# Side-chain swaps in a minibinder against a nuclear transport factor 2 family protein

The target was a nuclear transport factor 2 family protein from Burkholderiaceae.

Target sequence: MEDHLLILHLLQDYLDALHKGDATSLSEVFDADAAVIGMVRGEAVHKPVATYLDGVANRKSPQALGEPYRMQILSVQVVGHIASANVHVPLLGNNYYNFLSLRKRDGRWWIVNKLYAHVDT

Starting minibinder: SEEAEEELEELREEALERLGFTEEEFEEMVEQAREYLESIPFGEPPGFLEGSPALRRWLRRREARGRDVANARGDANRLYLAILDVLAKMER

Backbone model:
């Protein structure tokens, strides 16, 4: 139960930081070696989290553009020191879904992989 | 605990007064949060706030009143997390 609640709070922080375009807050929930992997309009994406965070920092955020916050946590599963989460991330005109892998290290949870794609609404 | 019960009442006041939930909607969210917590030890819990009728009614009412809906779902998510935290304390 405690780890499940810790991850829910981490995911809410993650989603809020995405909406705000707050790359500093995002860097606080990702493992430094995390990968961001996905498909955007038929093209494969594979980048280190540092590159991903630079992109967030150098774009107008959903909040700055006046986009409604429509992000949701869909599910969390925890097994010992590893976890999986699904979140819905409508953002910047795309209907993204993220499958996140997490691990616990030194009493703290970290996102170690973000696998994402968008679907037509 | 008495402390957790006070925290829940504070959340109720915030939900009703600041966020504009009805009492029925707040009680539905609390019940949904209890069911979520009860499901965790026995398998995959139900979806977080996905498909909440109370959330949908609240969002429609905010839009109809011309209130800022840009952060409304985020506000509801944070309230729901706070409810979960308080209910988890009560189960100790």
């Amino acid at each position: 139960m405690e780890d499940h609640l810790l991850i829910l709070h981490l995911l809410q922080d993650y989603l809020d930081a995405l909406h705000k375009g707050d790359a500093t807050s995002l860097s606080e929930v990702f493992d430094a070696d995390a990968a961001v992997i996905g498909m955007v309009r038929g093209e494969a994406v594979h980048k280190p989290v540092a590159t991903y965070l630079d992109g967030v920092a150098n774009r107008k955020s959903p909040q700055a553009l006046g986009e409604p916050y429509r992000m949701q946590i869909l599910s969390v599963q925890v097994v010992g020191h590893i976890a999986s989460a699904n979140v819905h991330v409508p953002l910047l005109g795309n209907n993204y879904y993220n499958f996140l892998s997490l691990r616990k290290r030194d009493g703290r949870w970290w996102i170690v992989n973000k696998l994402y794609a968008h679907v037509d609404t | 605990s008495e402390e957790a019960e006070e925290e829940l009442e504070e959340l109720r006041e915030e939900a009703l007064e600041r966020l504009g939930f009805t009492e029925e909607e707040f009680e539905e969210m609390v019940e949904q949060a209890r069911e979520y917590l009860e499901s965790i030890p026995f398998g995959e819990p139900p979806g977080f706030l996905e498909g909440s009728p109370a959330l949908r009614r609240w969002l429609r009412r905010r839009e109809a009143r011309g209130r800022d809906v840009a952060n409304a779902r985020g506000d509801a998510n944070r309230l729901y997390l706070a409810i979960l935290d308080v209910l988890a304390k009560m189960e100790r």

Every structure and binding outcome described here was predicted computationally, and none was measured.

## Round 1: A70S+R73L

Predicted affinity rose over the starting design with A70S+R73L, which became the running best. In a binder loop, Ser70 kept alanine's backbone hydrogen bond with target Tyr69. On helix 4, Leu73 lay against target Tyr69, Arg70 and Gln72, as arginine had. Removing a positive charge near target Arg70 may have helped, but neither swap was tested alone.

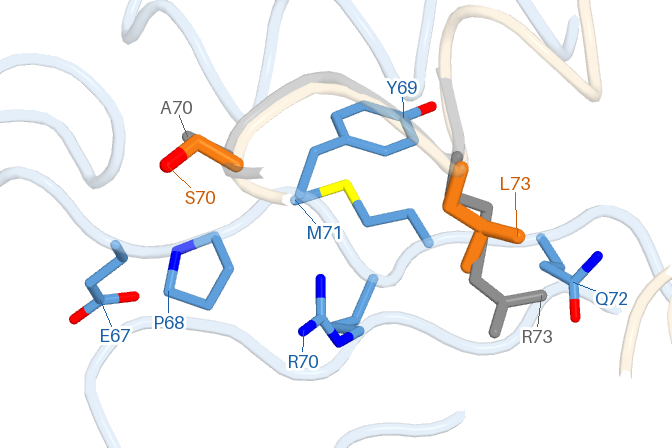
R73L and A70S beside target Tyr69, Arg70 and Gln72, with old side chains gray, new ones orange and target residues blue. Here and below, any dashes link polar atoms that lie close in one sampled model; only those that persist from model to model count as bonds in the text.

## Round 2: P45D+N77Q

P45D+N77Q was predicted to bind better and was carried forward. Loop residue Pro45 had only grazed the target, whereas Asp45 hydrogen-bonded to target Ser75 and contacted target Gln77. On helix 4, Asn77 had bonded to the backbone of target Met71. The longer glutamine instead bonded to target Gln12 and the Ile73 backbone, resting against Gln72 and Ile73. Binder Leu73 lost contact with target Tyr69.

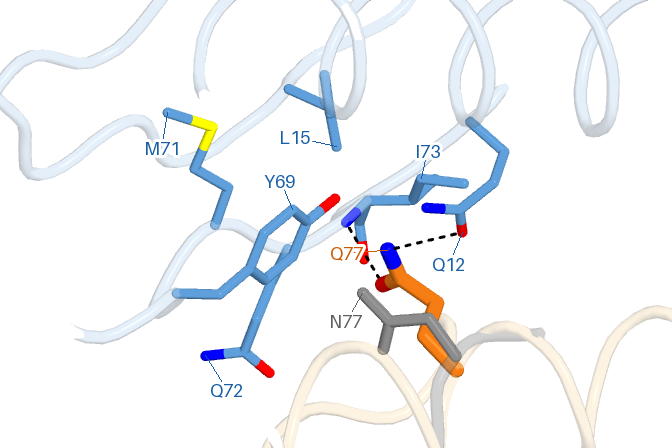
N77Q among target Gln12, Met71, Gln72 and Ile73.

## Round 3: L49A+A88K

L49A+A88K came out behind in the prediction and was dropped. Both original residues had made marginal contact. Loop residue Ala49 formed backbone hydrogen bonds with target Ile73 and Leu74, while Lys88 on helix 4 made a salt bridge with target Glu2. Binder Asp45, however, traded its contacts with target Ser75 and Gln77 for a bond to the Val76 backbone. These contacts did not clearly explain the decline.

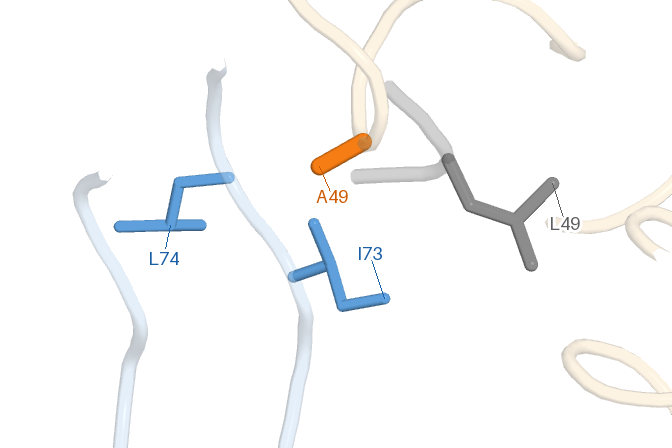
L49A next to target Ile73 and Leu74.

## Round 4: L73F+L81N

With L73F+L81N, predicted affinity fell sharply, and the running best stood. On helix 4, Leu73 had contacted target Arg70 and Gln72, and Leu81 had sat against Leu8, His9 and Gln12 of a target helix. The variant could not be placed reliably, leaving its contacts unknown. Polar asparagine plausibly made a poor partner for target Leu8, although the bulkier Phe73 could also have interfered.

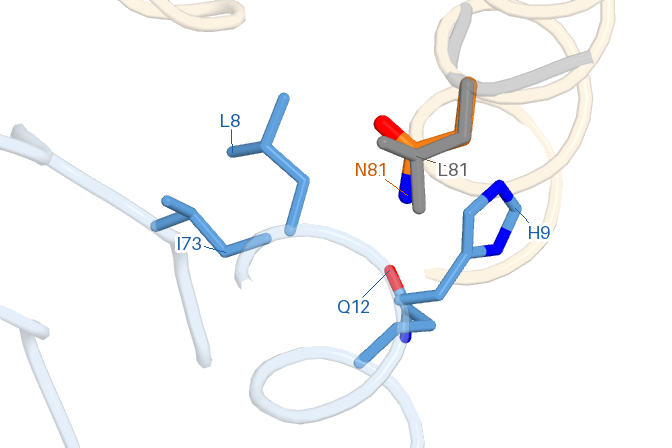
L81N laid onto the earlier design's pose, with target Leu8, His9, Gln12 and Ile73.

## Round 5: Y36R+F48A+E50Y+L81I

Y36R+F48A+E50Y+L81I was expected to reduce affinity greatly and was discarded. Binder Tyr36 on helix 2, Phe48 in a loop and Leu81 had all converged on target Leu8, while binder Glu50 had touched target Leu74. No dependable complex emerged. Stripping aromatic rings from around target Leu8 may have dismantled a hydrophobic cluster, but the four effects could not be separated.

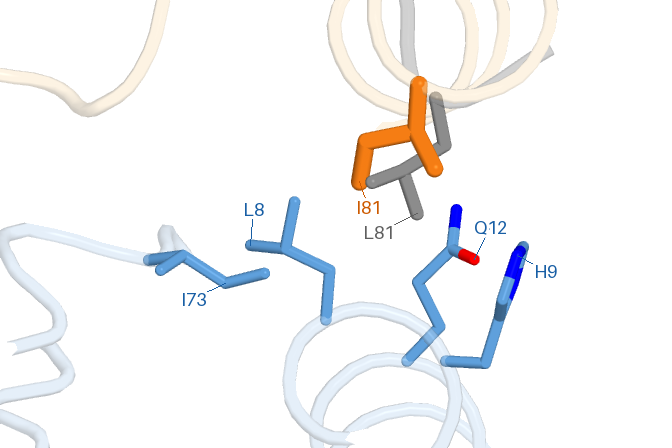
L81I with target Leu8, His9, Gln12 and Ile73.

## Round 6: Y36F+F48Y

The Y36F+F48Y variant was predicted to bind far worse and was not kept. Lacking tyrosine's hydroxyl, binder Phe36 lost the hydrogen bond and packing with target His4, retaining Leu8. Binder Tyr48 still met target Leu8 and Ile73 but gave up the packing and backbone bond with Leu74. Binder Asp45 also lost its bond to target Ser75. Keeping both positions aromatic was apparently not enough.

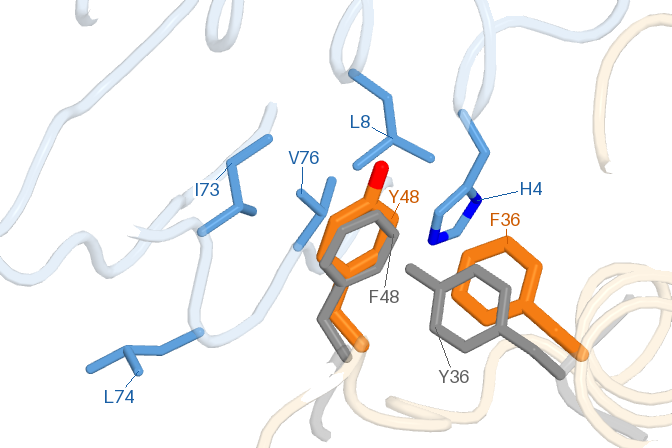
F48Y and Y36F near target His4, Leu8, Ile73 and Leu74.

## Round 7: S70K+N71F

Predicted affinity fell with S70K+N71F, so the running best was retained. Binder Lys70 preserved serine's contacts with target Pro68 and Tyr69 and added a hydrogen bond to the Gly66 backbone. Its loop neighbor Phe71 lay against target His19 and Tyr69, where asparagine had merely brushed Tyr69. The added contacts left the decline unexplained.

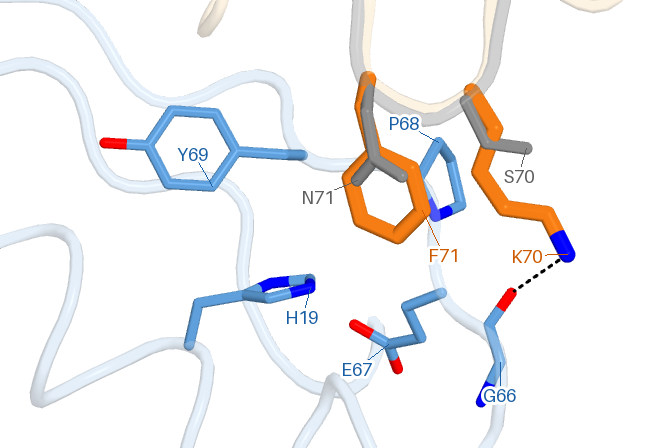
S70K and N71F with target His19, Gly66, Pro68 and Tyr69.

## Round 8: E44Q+D45E+Q77R+L81E

E44Q+D45E+Q77R+L81E came out far behind in the prediction and was set aside. Binder Glu44 had been peripheral, but Asp45 had bonded to target Ser75, and binder Gln77 to target Gln12 and the Ile73 backbone. The variant's placement was too uncertain to assign contacts. Putting a charge where binder Leu81 had covered target Leu8 was one plausible cost, and fitting a long arginine at binder position 77 was another.

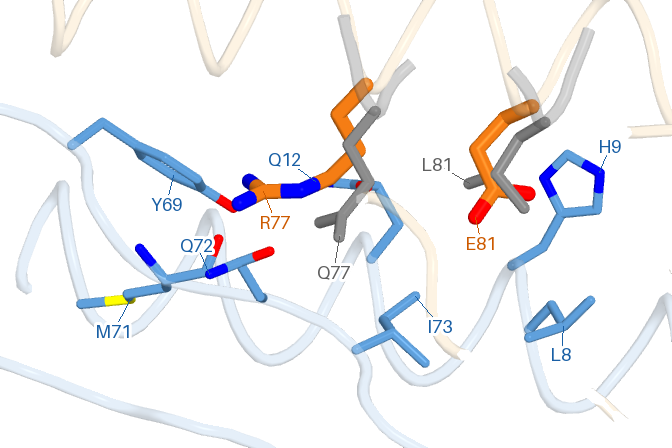
Q77R and L81E laid onto the earlier design's pose, with target Leu8, His9, Gln12 and Ile73.

## Round 9: R18K+S70E

R18K+S70E left predicted affinity essentially unchanged and was not adopted. Position 18 on helix 1 made no lasting target contact with either side chain. Binder Glu70 stayed against target Pro68 and gained a salt bridge with Arg70, but lost the backbone bond to Tyr69, which binder Asn71 now engaged. Losses at binder Tyr36, Asp45 and Arg78 may have offset the gains.

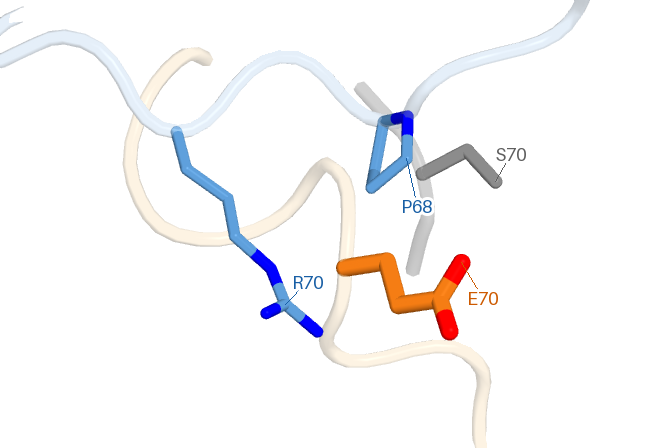
S70E beside target Pro68 and Arg70.

## Round 10: I40A+L81V

A steep fall in predicted affinity followed I40A+L81V, and both swaps were dropped. Ala40 on helix 2 still touched target His4, as isoleucine had. Binder Val81 reached only target Gln12, losing Leu8 and His9, which suggested that valine was too short for this site. Binder Tyr36 also parted from target Leu8, and binder Gln77 and Arg78 lost interactions with target Gln12.

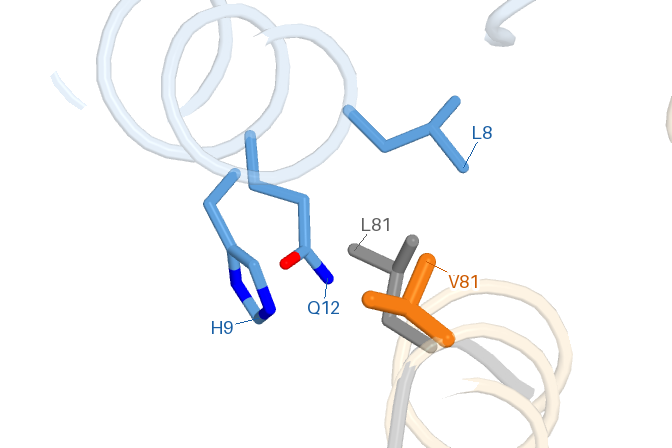
L81V facing target Leu8, His9 and Gln12.

## Round 11: L81E+A88Y

L81E+A88Y was predicted to bind much worse, leaving the running best in place. Binder Glu81 maintained leucine's contacts with target Leu8, His9 and Gln12 and added a hydrogen bond to His9. Binder Tyr88 settled against target Met1 and Leu5, which alanine had scarcely reached. The cost of shielding a carboxylate from water beside target Leu8 may have outweighed these additions, though the tyrosine could also have contributed.

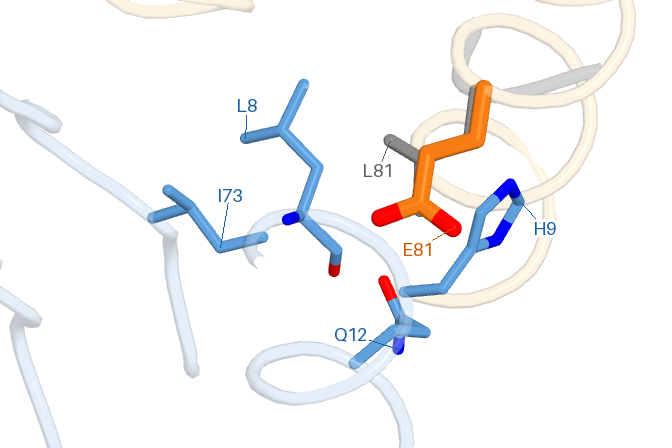
L81E among target Leu8, His9, Gln12 and Ile73.

## Round 12: I40E+L84A

The prediction put I40E+L84A far behind, and it was discarded. Unlike isoleucine, binder Glu40 had no steady contact with target His4, and binder Tyr36 lost its bond and packing there too. On helix 4, Leu84 had skimmed target Leu5 and Leu8, while alanine skimmed only Leu5. New salt bridges from binder Glu63 and Arg78 to target Arg70 and Asp13, respectively, seemingly could not compensate.

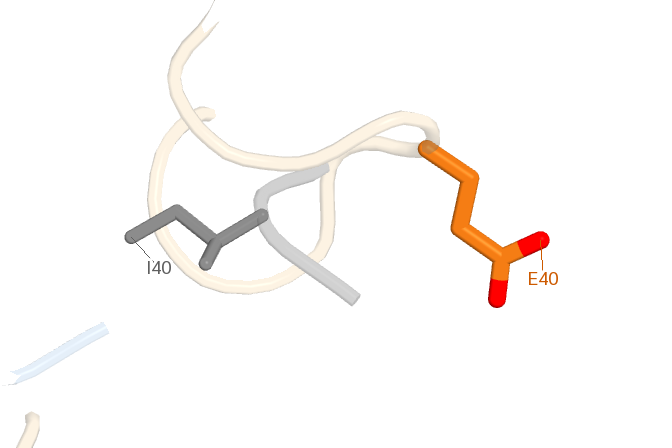
I40E, with the old binder laid onto the new pose and no target residue near enough to draw.

## Round 13: I40G+E44Y

I40G+E44Y was expected to reduce affinity severely and was not retained. Binder Gly40 hardly reached target His4, and Tyr44 lost glutamate's faint contact with target Gln77. Binder Phe48 separated from target Leu8, as did binder Asp45 from target Ser75 and Gln77. Glycine offers no side chain for packing and tends to destabilize helices, so it may have loosened helix 2 and the following loop.

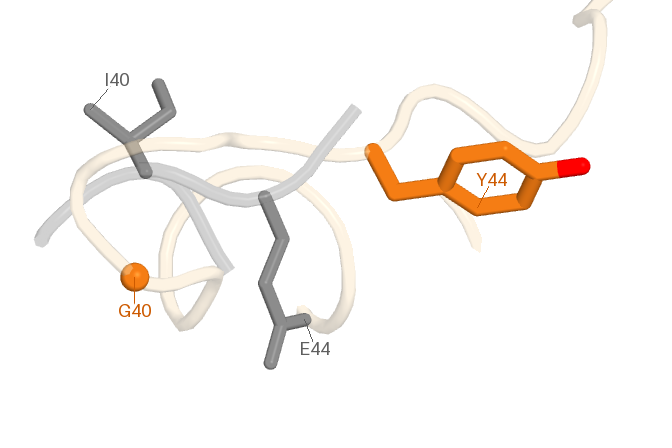
I40G and E44Y, with the old binder laid onto the new pose and no target residue within drawing range.

## Round 14: N71F+D85K

Predicted affinity fell a long way with N71F+D85K, so the running best held. Binder Phe71 again met target His19 and Tyr69. On helix 4, Asp85 had hydrogen-bonded and packed with target His9, which Lys85 only grazed. Binder Asp45 and Phe48 also shed contacts. Since N71F had accompanied a smaller decline in round 7, losing the aspartate was a likely cost, though not an isolated one.

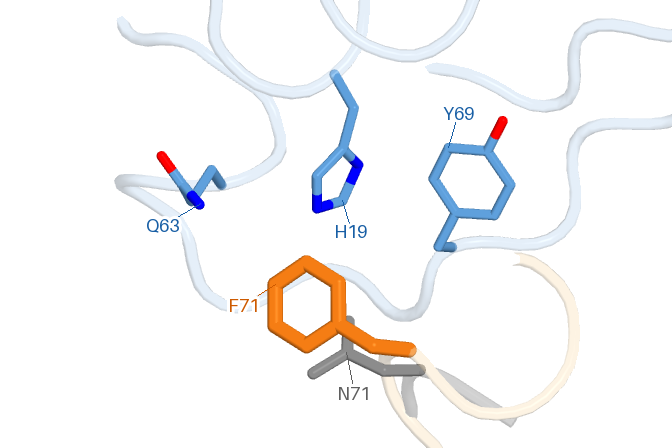
N71F near target His19, Gln63 and Tyr69.

## Round 15: P41E+R67E+V69T+Y80F

P41E+R67E+V69T+Y80F came out ahead in the prediction and became the running best. Glu41 on helix 2 rested against target Met1, whereas proline had made no stable contact. The other three positions had no persistent target contact before or after. Binder Leu84 now packed against target Leu5, and binder Gln77 gained a bond to the target Met71 backbone while losing its Gln12 bond and Ile73 packing. Binder Asp45 lost its bond to target Ser75. No single swap could be credited.

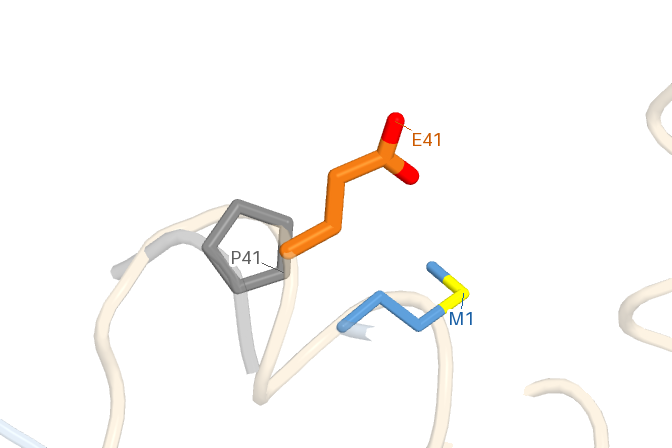
P41E beside target Met1.

## Round 16: D45N+R78Q

D45N+R78Q was expected to enhance affinity and was kept. Binder Asp45 had leaned on target Gln77, whereas Asn45 only brushed that strand from Ser75 to Gln77. On helix 4, Gln78 preserved arginine's contact with target Gln12 but not its salt bridge with Asp16. Both swaps replaced a charge with a neutral amide, and the sparser contacts did not account for the gain.

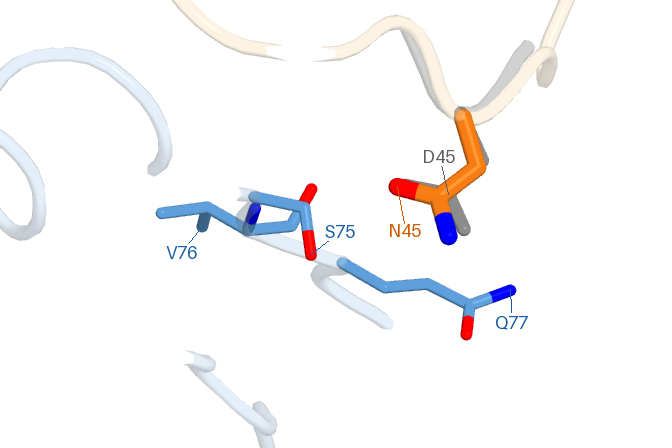
D45N alongside target Ser75, Val76 and Gln77.

## The final design and what the predictions favored

The best design overall carried P41E+P45N+R67E+V69T+A70S+R73L+N77Q+R78Q+Y80F and was predicted to bind far better than the start.

Final sequence: SEEAEEELEELREEALERLGFTEEEFEEMVEQAREYLESIEFGENPGFLEGSPALRRWLRRREARGEDTSNALGDAQQLFLAILDVLAKMER

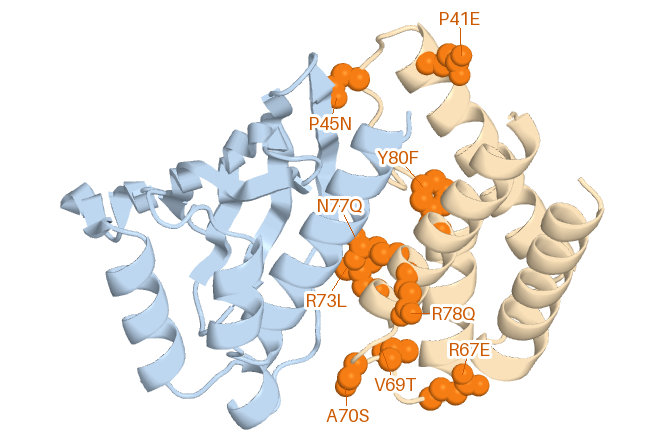
The whole final complex, with the target pale blue, the binder pale orange and side chains that differ from the start as orange spheres.

The predictions favored a hydrophobic cluster over target Leu8, supplied by binder Tyr36, Phe48 and Leu81. Beside it, target His4 was served by the hydroxyl-bearing Tyr36 and the bulky, nonpolar Ile40, and target His9 by the carboxylate of binder Asp85. Along the target's loop and strand, the preferred design used a small Ser70 for backbone bonding with target Tyr69, an uncharged Leu73 beside target Arg70, and a glutamine at position 77 whose amide reached the backbone of target Met71 and Ile73. Neutral amides also suited binder positions 45 and 78.

Although the swaps were always tested in combination, the predictions disfavored designs with shorter, beta-branched or polar replacements for binder Leu81, small or charged residues at position 40, altered aromatics at 36 and 48, phenylalanine at 71, or lysine at 85. They favored preserving the packing around target His4, Leu8 and His9 over adding peripheral contacts or salt bridges.